Scientist: What is the target, and where does the nanobody sit on it?

Colleague: It is an antibiotic biosynthesis monooxygenase from Desulfovibrionaceae, possibly a single domain of it. The site combines helices, strands and loops, with a hydrophobic patch bordered by charged residues.

Scientist: Here are the sequences, each numbered sequentially.

Target: METICVHVLFEARPGFGDRLAKVLLRLQDNSRKDSGCLQYDMHRLPDDPDQFMLYERWESQELLDAHLGAEHLAGVQKEMADVLVDKPLITIWNPLKGE

Starting nanobody: QVQLQESGGGLVQAGGSLRLSCAASGSINSNFYRGWYRQAPGKQRELVAVILDDTTTYADSVKGRFTISRDNAKNTVYLQMDSLRPEDTAVYYCNAYLFFNPNKDYWGQGTQVTVSS

Modelled complex:
């Protein structure tokens, strides 16, 4: 079992931060219900209300892939396309081994 | 392996029009967002337009002048650029991506668009 860690940065168009926050909170609630989701936590930058960070943990790549194909994600993607400057910056991480 | 191929760039007078095309390989299916980005000398690459299904999004600087469209039978996306301005001069890149999957984010080699006064 290999935990998959995901770090995501979102940048809303200037002044669209509150609209993006509503969409991101819905995404968070639905994603936490997806099988294999260990953590799915949205964060807002204190000094720039248009910038957000998401941290995810998944039980496996297979379950993350299933999440990426979920219908609730498709609807959210369309809503976000109108309020984002650009596509989110997504990076995949492994937990640092030492244990 | 070429996944995306742009065409249609060139030199055009201000006020003129150009149509860019971006053909994609079969591995880039209809679930992919398809888009155009541009990069002027000394500037960061910026979003111009993106399309998924019938939903389109444009940068504010091109709204009303540029139109993105697609032909699923040819797996090809177009950017119709009207009322061109010198400020539109850039290398234009086509892009195809799955929104939440960083491993499925593909770029063309770019095509130059030059708008003269």

How do they meet?

Colleague: The nanobody's CDR3 covers the patch with Phe99, Phe100 and Pro102. Its Asp105 forms a salt bridge with target Lys87, and its framework Tyr37 hydrogen-bonds to target Asp86. All structures and binding changes here are computed, not measured. Each variant is compared with the parent, the best design so far.

Scientist: What happens with tyrosine 33 to isoleucine, tyrosine 97 to glutamate, phenylalanine 100 to isoleucine and proline 102 to arginine?

Colleague: Predicted affinity falls. In the parent, Tyr33 hydrogen-bonds to the target's Gln77 backbone, Tyr97 leans on its Lys87, and Phe100 and Pro102 cover the patch. The variant cannot be placed reliably. Arginine may suit target Ile90 and Ile92 poorly, but no substitution is isolated.

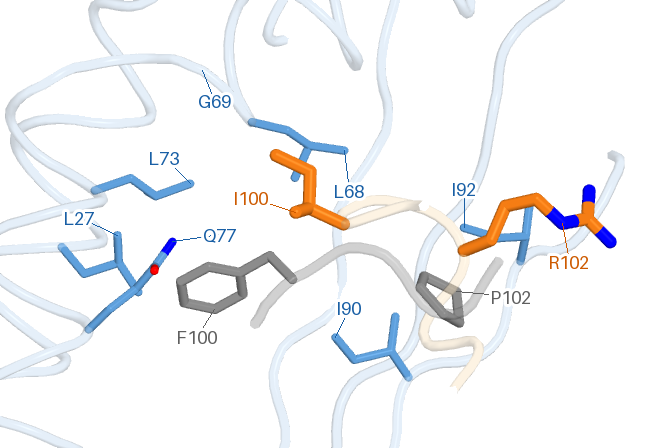
Phenylalanine 100 to isoleucine and proline 102 to arginine, overlaid on the parent's pose near target Leu73, Ile90 and Ile92, with old side chains gray, new ones orange and target residues blue. The close-ups each come from a single predicted structure, whose polar contacts are dashed; the text counts only contacts that most of the models share.

Scientist: And threonine 55 to tryptophan with phenylalanine 99 to glutamine?

Colleague: That variant is predicted to bind worse, and its pose is uncertain. Thr55, in CDR2, only grazes target Lys78, whereas Phe99 rests against target Gln77, Met80, Leu84 and Pro88. Glutamine may be too polar for that mostly greasy surface, or tryptophan too bulky at 55.

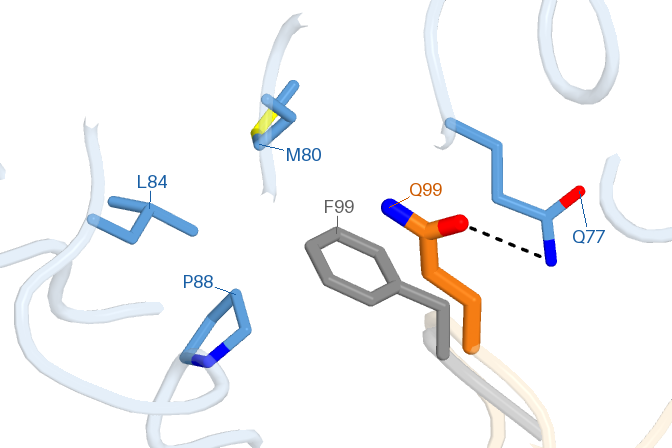
Phenylalanine 99 to glutamine, with target Gln77, Met80, Leu84 and Pro88.

Scientist: How about tyrosine 97 to serine and phenylalanine 100 to leucine, both in CDR3?

Colleague: The calculation favors this pair, and it becomes the parent. Ser97 still touches target Lys87. Leu100 keeps target Phe10 and Ile90 and reaches Pro88, giving up Leu27, Leu73, Gln77 and Met80. Elsewhere, the nanobody's Asn31 backbone gains a hydrogen bond to target Gln77, and its Thr55 one to Asp82. Smaller side chains may let the neighboring loops settle closer.

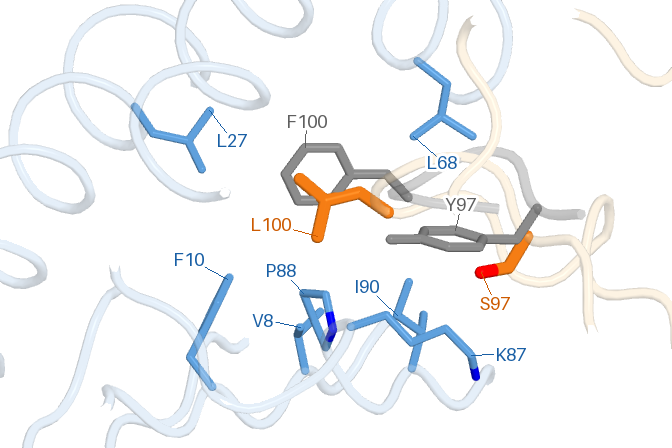
Tyrosine 97 to serine and phenylalanine 100 to leucine, with target Phe10, Lys87, Pro88 and Ile90.

Scientist: What about tyrosine 33 to phenylalanine, leucine 52 to isoleucine, leucine 100 to phenylalanine and asparagine 101 to tyrosine?

Colleague: Predicted affinity falls sharply. The parent's Tyr33 and Leu52 lie against target Gln77, Leu100 against the patch and Asn101 against target Leu68. No dependable pose emerges for the variant. Adjacent new rings at 100 and 101 might crowd CDR3.

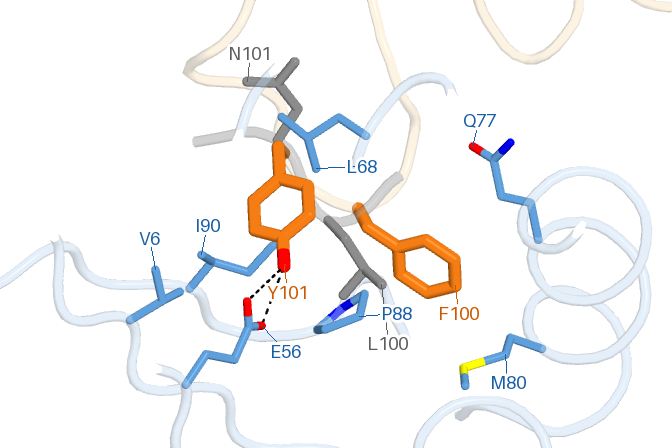
Leucine 100 to phenylalanine and asparagine 101 to tyrosine, with target Leu68, Met80 and Ile90.

Scientist: Take threonine 55 to valine, threonine 57 to leucine, serine 97 to threonine and phenylalanine 99 to methionine.

Colleague: The set is predicted to be neutral, so the parent stays. Val55 keeps contact with target Ala81 and Asp82 without the hydrogen bond, Leu57 reaches target Arg13 as well as Val85, and Thr97 hydrogen-bonds to target Lys87. Met99 covers much the same surface as phenylalanine, suggesting that a flexible hydrophobic chain can replace the ring.

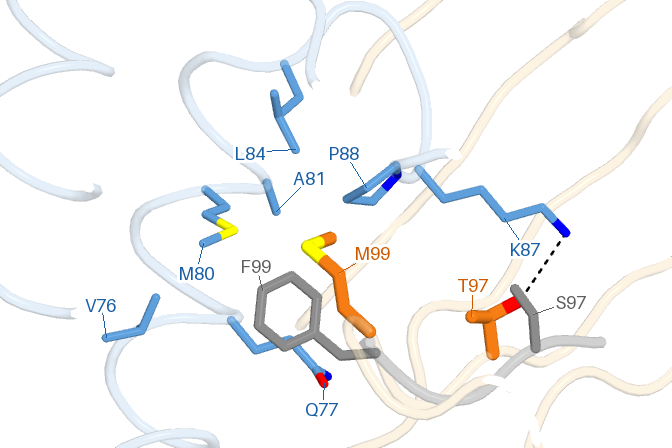
Phenylalanine 99 to methionine and serine 97 to threonine, with target Gln77, Met80, Lys87 and Pro88.

Scientist: What does asparagine 101 to leucine do alone?

Colleague: It is predicted to be strongly deleterious, and the complex has no trustworthy pose. Asn101 touches target Leu68, so leucine looks a natural partner, and the contacts leave the loss unexplained. Perhaps asparagine supports the loop's shape, as it often does in turns.

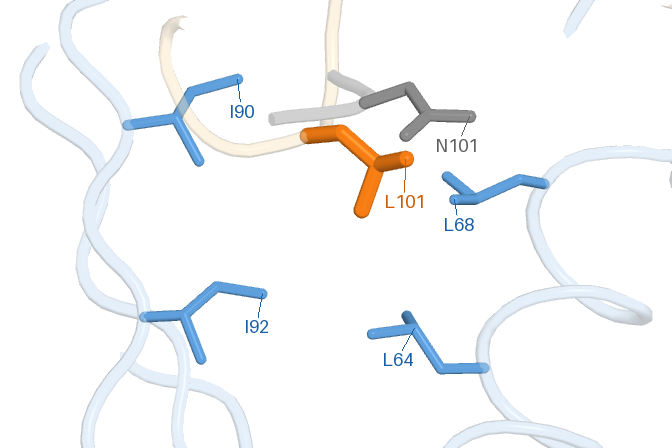
Asparagine 101 to leucine, with target Leu64, Leu68, Ile90 and Ile92.

Scientist: And leucine 52 to isoleucine, in CDR2?

Colleague: Predicted affinity hardly moves, and leucine stays. Leu52 meets target Gln77 and Ala81, while isoleucine keeps only Gln77. That particular contact with Ala81 seems dispensable.

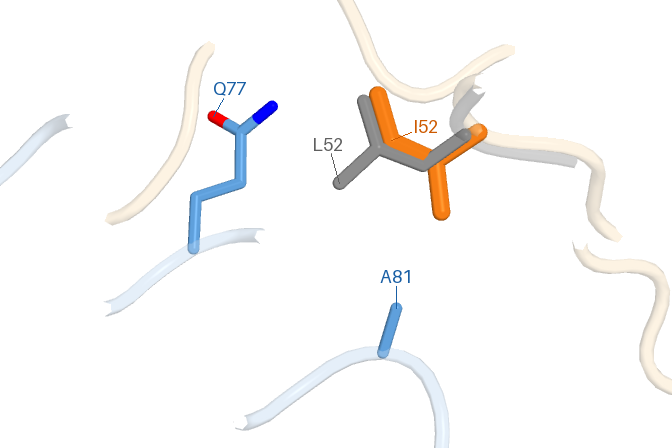
Leucine 52 to isoleucine, with target Gln77 and Ala81.

Scientist: What comes of threonine 57 to asparagine in the same loop?

Colleague: Predicted affinity rises, making this the new parent. Threonine simply rests on target Val85, whereas asparagine hydrogen-bonds to that residue's backbone and lies against target Arg13. The nanobody's Thr56 backbone also gains a hydrogen bond to Arg13, and its Leu100 reaches target Leu73. The amide plausibly anchors CDR2 to this polar edge.

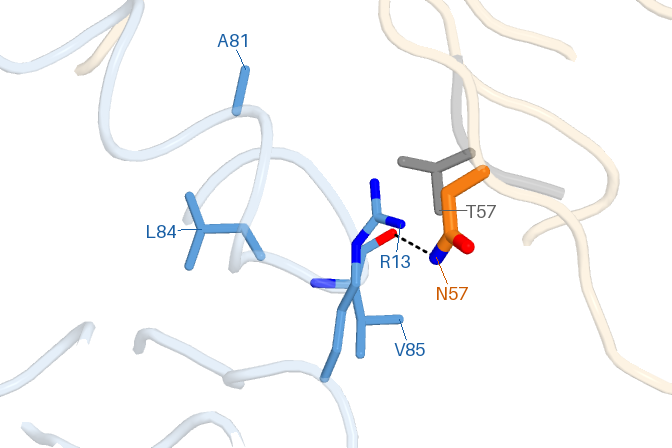
Threonine 57 to asparagine, with target Arg13, Leu84 and Val85.

Scientist: Then asparagine 57 to tyrosine with phenylalanine 99 to asparagine?

Colleague: This variant is far inferior by the score. It removes both the amide that bonds to the target's Val85 backbone and the ring covering its Val76, Met80 and Pro88. Either loss could matter, and the new arrangement is too uncertain to interpret.

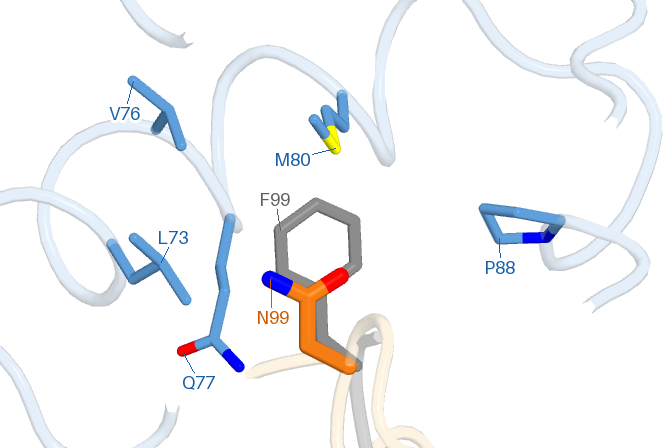
Phenylalanine 99 to asparagine, with target Val76, Gln77, Met80 and Pro88.

Scientist: How do aspartate 53 to glutamate and leucine 98 to lysine fare?

Colleague: They are predicted to be beneficial together, and both carry forward. Nanobody residue 53 only brushes target Lys78 before and after, and neither leucine nor lysine at 98 has a persistent target contact. The contacts do not explain this gain.

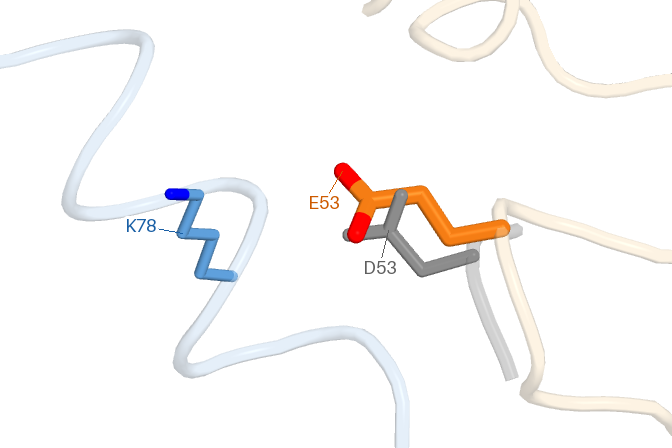
Aspartate 53 to glutamate, with target Lys78.

Scientist: Consider asparagine 31 to aspartate, threonine 55 to valine, proline 102 to alanine and asparagine 103 to alanine.

Colleague: The variant is predicted to bind better and takes over as parent. Asp31, in CDR1, keeps the backbone hydrogen bond to target Gln77. Val55 stays on target Ala81 and Asp82, though without threonine's hydrogen bond. Ala102 still meets target Ile90 and Ile92, and Ala103 loses a faint contact with target Gln61. With no new contact, the source of the gain is unclear.

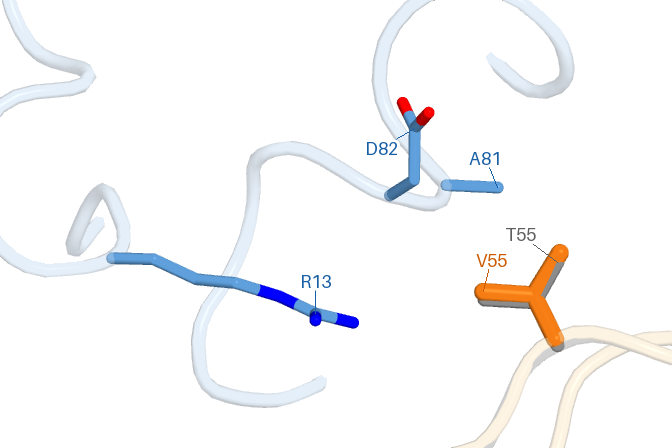
Threonine 55 to valine, with target Arg13, Ala81 and Asp82.

Scientist: What about asparagine 57 to phenylalanine by itself?

Colleague: The calculation strongly disfavors it. The ring still touches target Arg13 but cannot hydrogen-bond to the Val85 backbone. The nanobody's Tyr33 also shifts from target Lys87 and Pro88 toward Gln77 and Ala81, and its Tyr37 loses Lys87. The lost bond, the added bulk or both appear to disturb the wider interface.

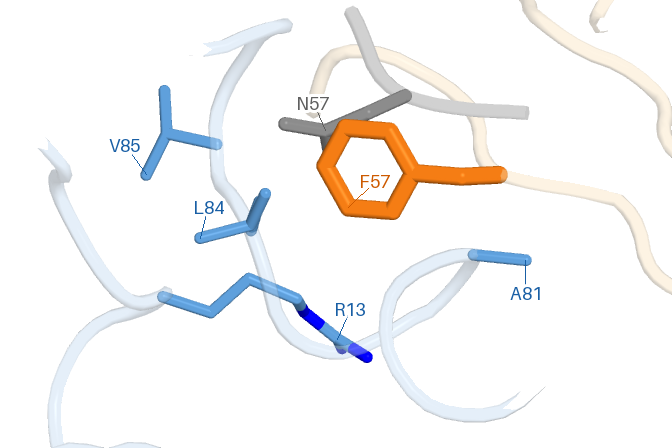
Asparagine 57 to phenylalanine, with target Arg13, Leu84 and Val85.

Scientist: And tyrosine 33 to glutamine with phenylalanine 99 to serine?

Colleague: Predicted affinity drops steeply, with no convincing placement of the nanobody. The parent's Tyr33 and Phe99 both touch target Pro88, with Tyr33 also on Lys87 and Phe99 on Met80. Replacing both rings with smaller polar groups probably leaves that surface poorly covered.

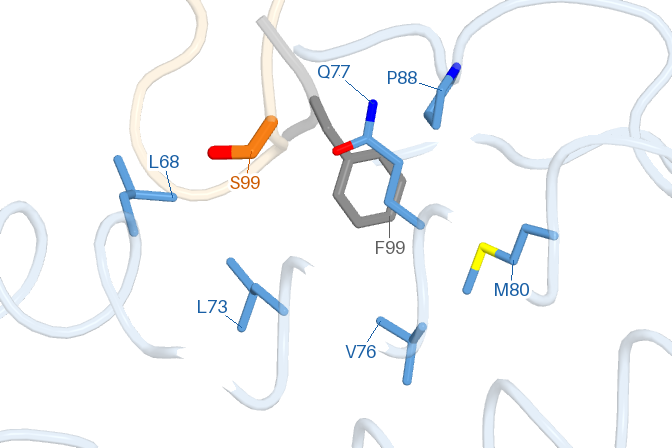
Phenylalanine 99 to serine, overlaid on the parent's pose near target Val76, Met80 and Pro88.

Scientist: Suppose we combine tyrosine 33 to tryptophan, leucine 52 to isoleucine, asparagine 95 to serine and leucine 100 to tyrosine.

Colleague: That is predicted to bind much worse. Trp33 spreads across the target from Gln77 to Lys87, Ile52 keeps leucine's partners, and Ser95 retains only a glancing contact with Lys87. Tyr100 leaves target Phe10 and Pro88 for Leu68 and Gln77, and the bond from nanobody Thr56 to target Arg13 disappears. The larger rings may displace the loops despite making new contacts.

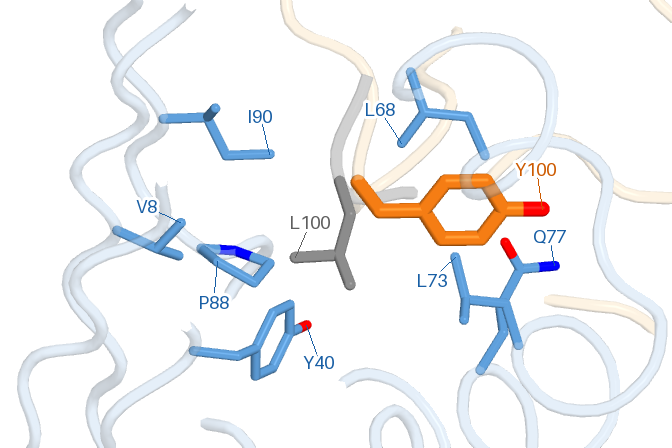
Leucine 100 to tyrosine, with target Leu68, Leu73, Gln77 and Pro88.

Scientist: What of tyrosine 33 to phenylalanine, leucine 52 to tyrosine, asparagine 95 to lysine and phenylalanine 99 to aspartate?

Colleague: The combination is predicted to be highly deleterious, and its pose is unresolved. If the parent's arrangement held, Lys95 would put positive charge beside target Lys87, and Asp99 negative charge against target Met80 and Pro88. Both look costly, though the substitutions at 33 and 52 could contribute.

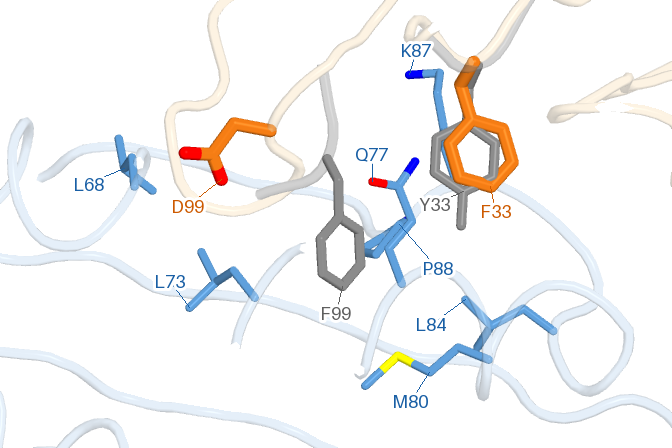
Phenylalanine 99 to aspartate and tyrosine 33 to phenylalanine, overlaid on the parent's pose near target Met80, Lys87 and Pro88.

Scientist: How about valine 55 to threonine, asparagine 57 to threonine, leucine 100 to phenylalanine and alanine 102 to proline?

Colleague: These returns to starting residues are markedly inferior by the score. Phe100 reaches more of the patch, including target Leu27 and Met80, and Pro102 keeps alanine's partners. But Thr55 lacks the contact with target Asp82, and the nanobody's Thr56 and Thr57 make no hydrogen bonds to target Arg13 or Val85. Broader hydrophobic contact apparently fails to compensate for a loosened CDR2.

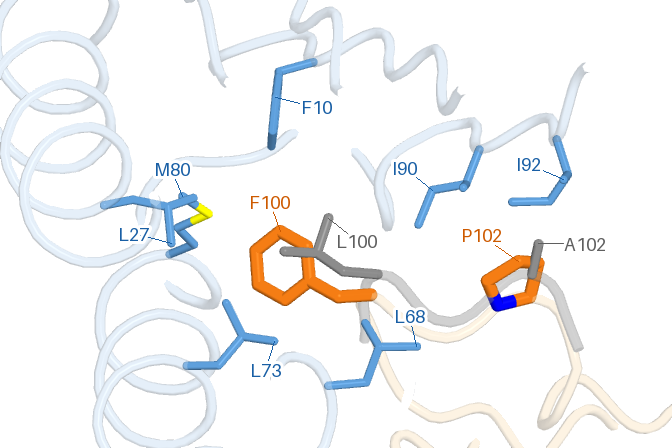
Leucine 100 to phenylalanine and alanine 102 to proline, with target Phe10, Leu27, Met80 and Ile92.

Scientist: And tyrosine 33 to phenylalanine with asparagine 101 to aspartate?

Colleague: Predicted affinity is essentially unchanged, so the parent stands. Phe33 keeps target Lys87 and trades Pro88 for Gln77, while Asp101 still touches target Leu68. The tyrosine hydroxyl seems unnecessary here, and aspartate may preserve the loop geometry that asparagine allows.

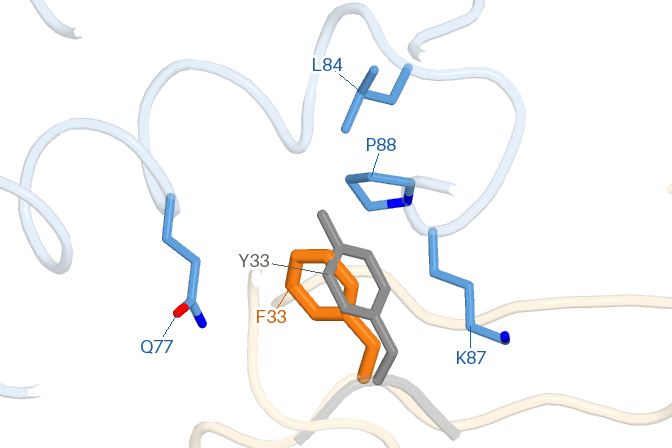
Tyrosine 33 to phenylalanine, with target Gln77, Lys87 and Pro88.

Scientist: Which design comes out best overall?

Colleague: The current parent, which has a confidently modelled interface and is predicted to bind far better than the start. It carries Asp31, Glu53, Val55, Asn57, Ser97, Lys98, Leu100, Ala102 and Ala103.

Its sequence is: QVQLQESGGGLVQAGGSLRLSCAASGSINSDFYRGWYRQAPGKQRELVAVILEDVTNYADSVKGRFTISRDNAKNTVYLQMDSLRPEDTAVYYCNASKFLNAAKDYWGQGTQVTVSS

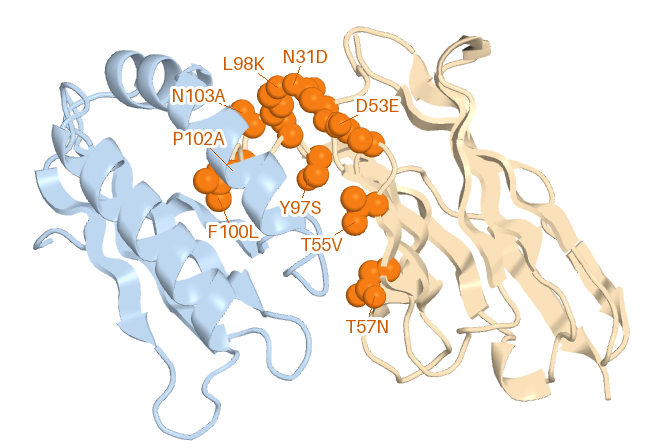
The final complex, with the target pale blue, the nanobody pale orange and side chains that differ from the start as orange spheres.

Scientist: So what does this target want from a binder?

Colleague: The predictions favor a hydrophobic CDR3 flanked by polar anchors. Nanobody position 99 suits phenylalanine, or perhaps methionine, against target Met80 and Pro88. Leucine at 100 meets target Phe10 and Leu73, and alanine at 102 suffices for Ile90 and Ile92, though both arrive alongside other substitutions.

The clearest individual preferences are asparagine at 57, bonding to the target's Val85 backbone, and a small polar residue at 101, asparagine or probably aspartate. The favored design also keeps an aromatic ring at 33, Tyr37 bonded to target Asp86, and Asp105 paired with target Lys87, although those last two positions are never varied.

The predictions argue against phenylalanine at 57 and leucine at 101, each costly alone. Polar or charged residues at 99, and a ring reintroduced at 100, also look best avoided, though that evidence comes only from combined substitutions.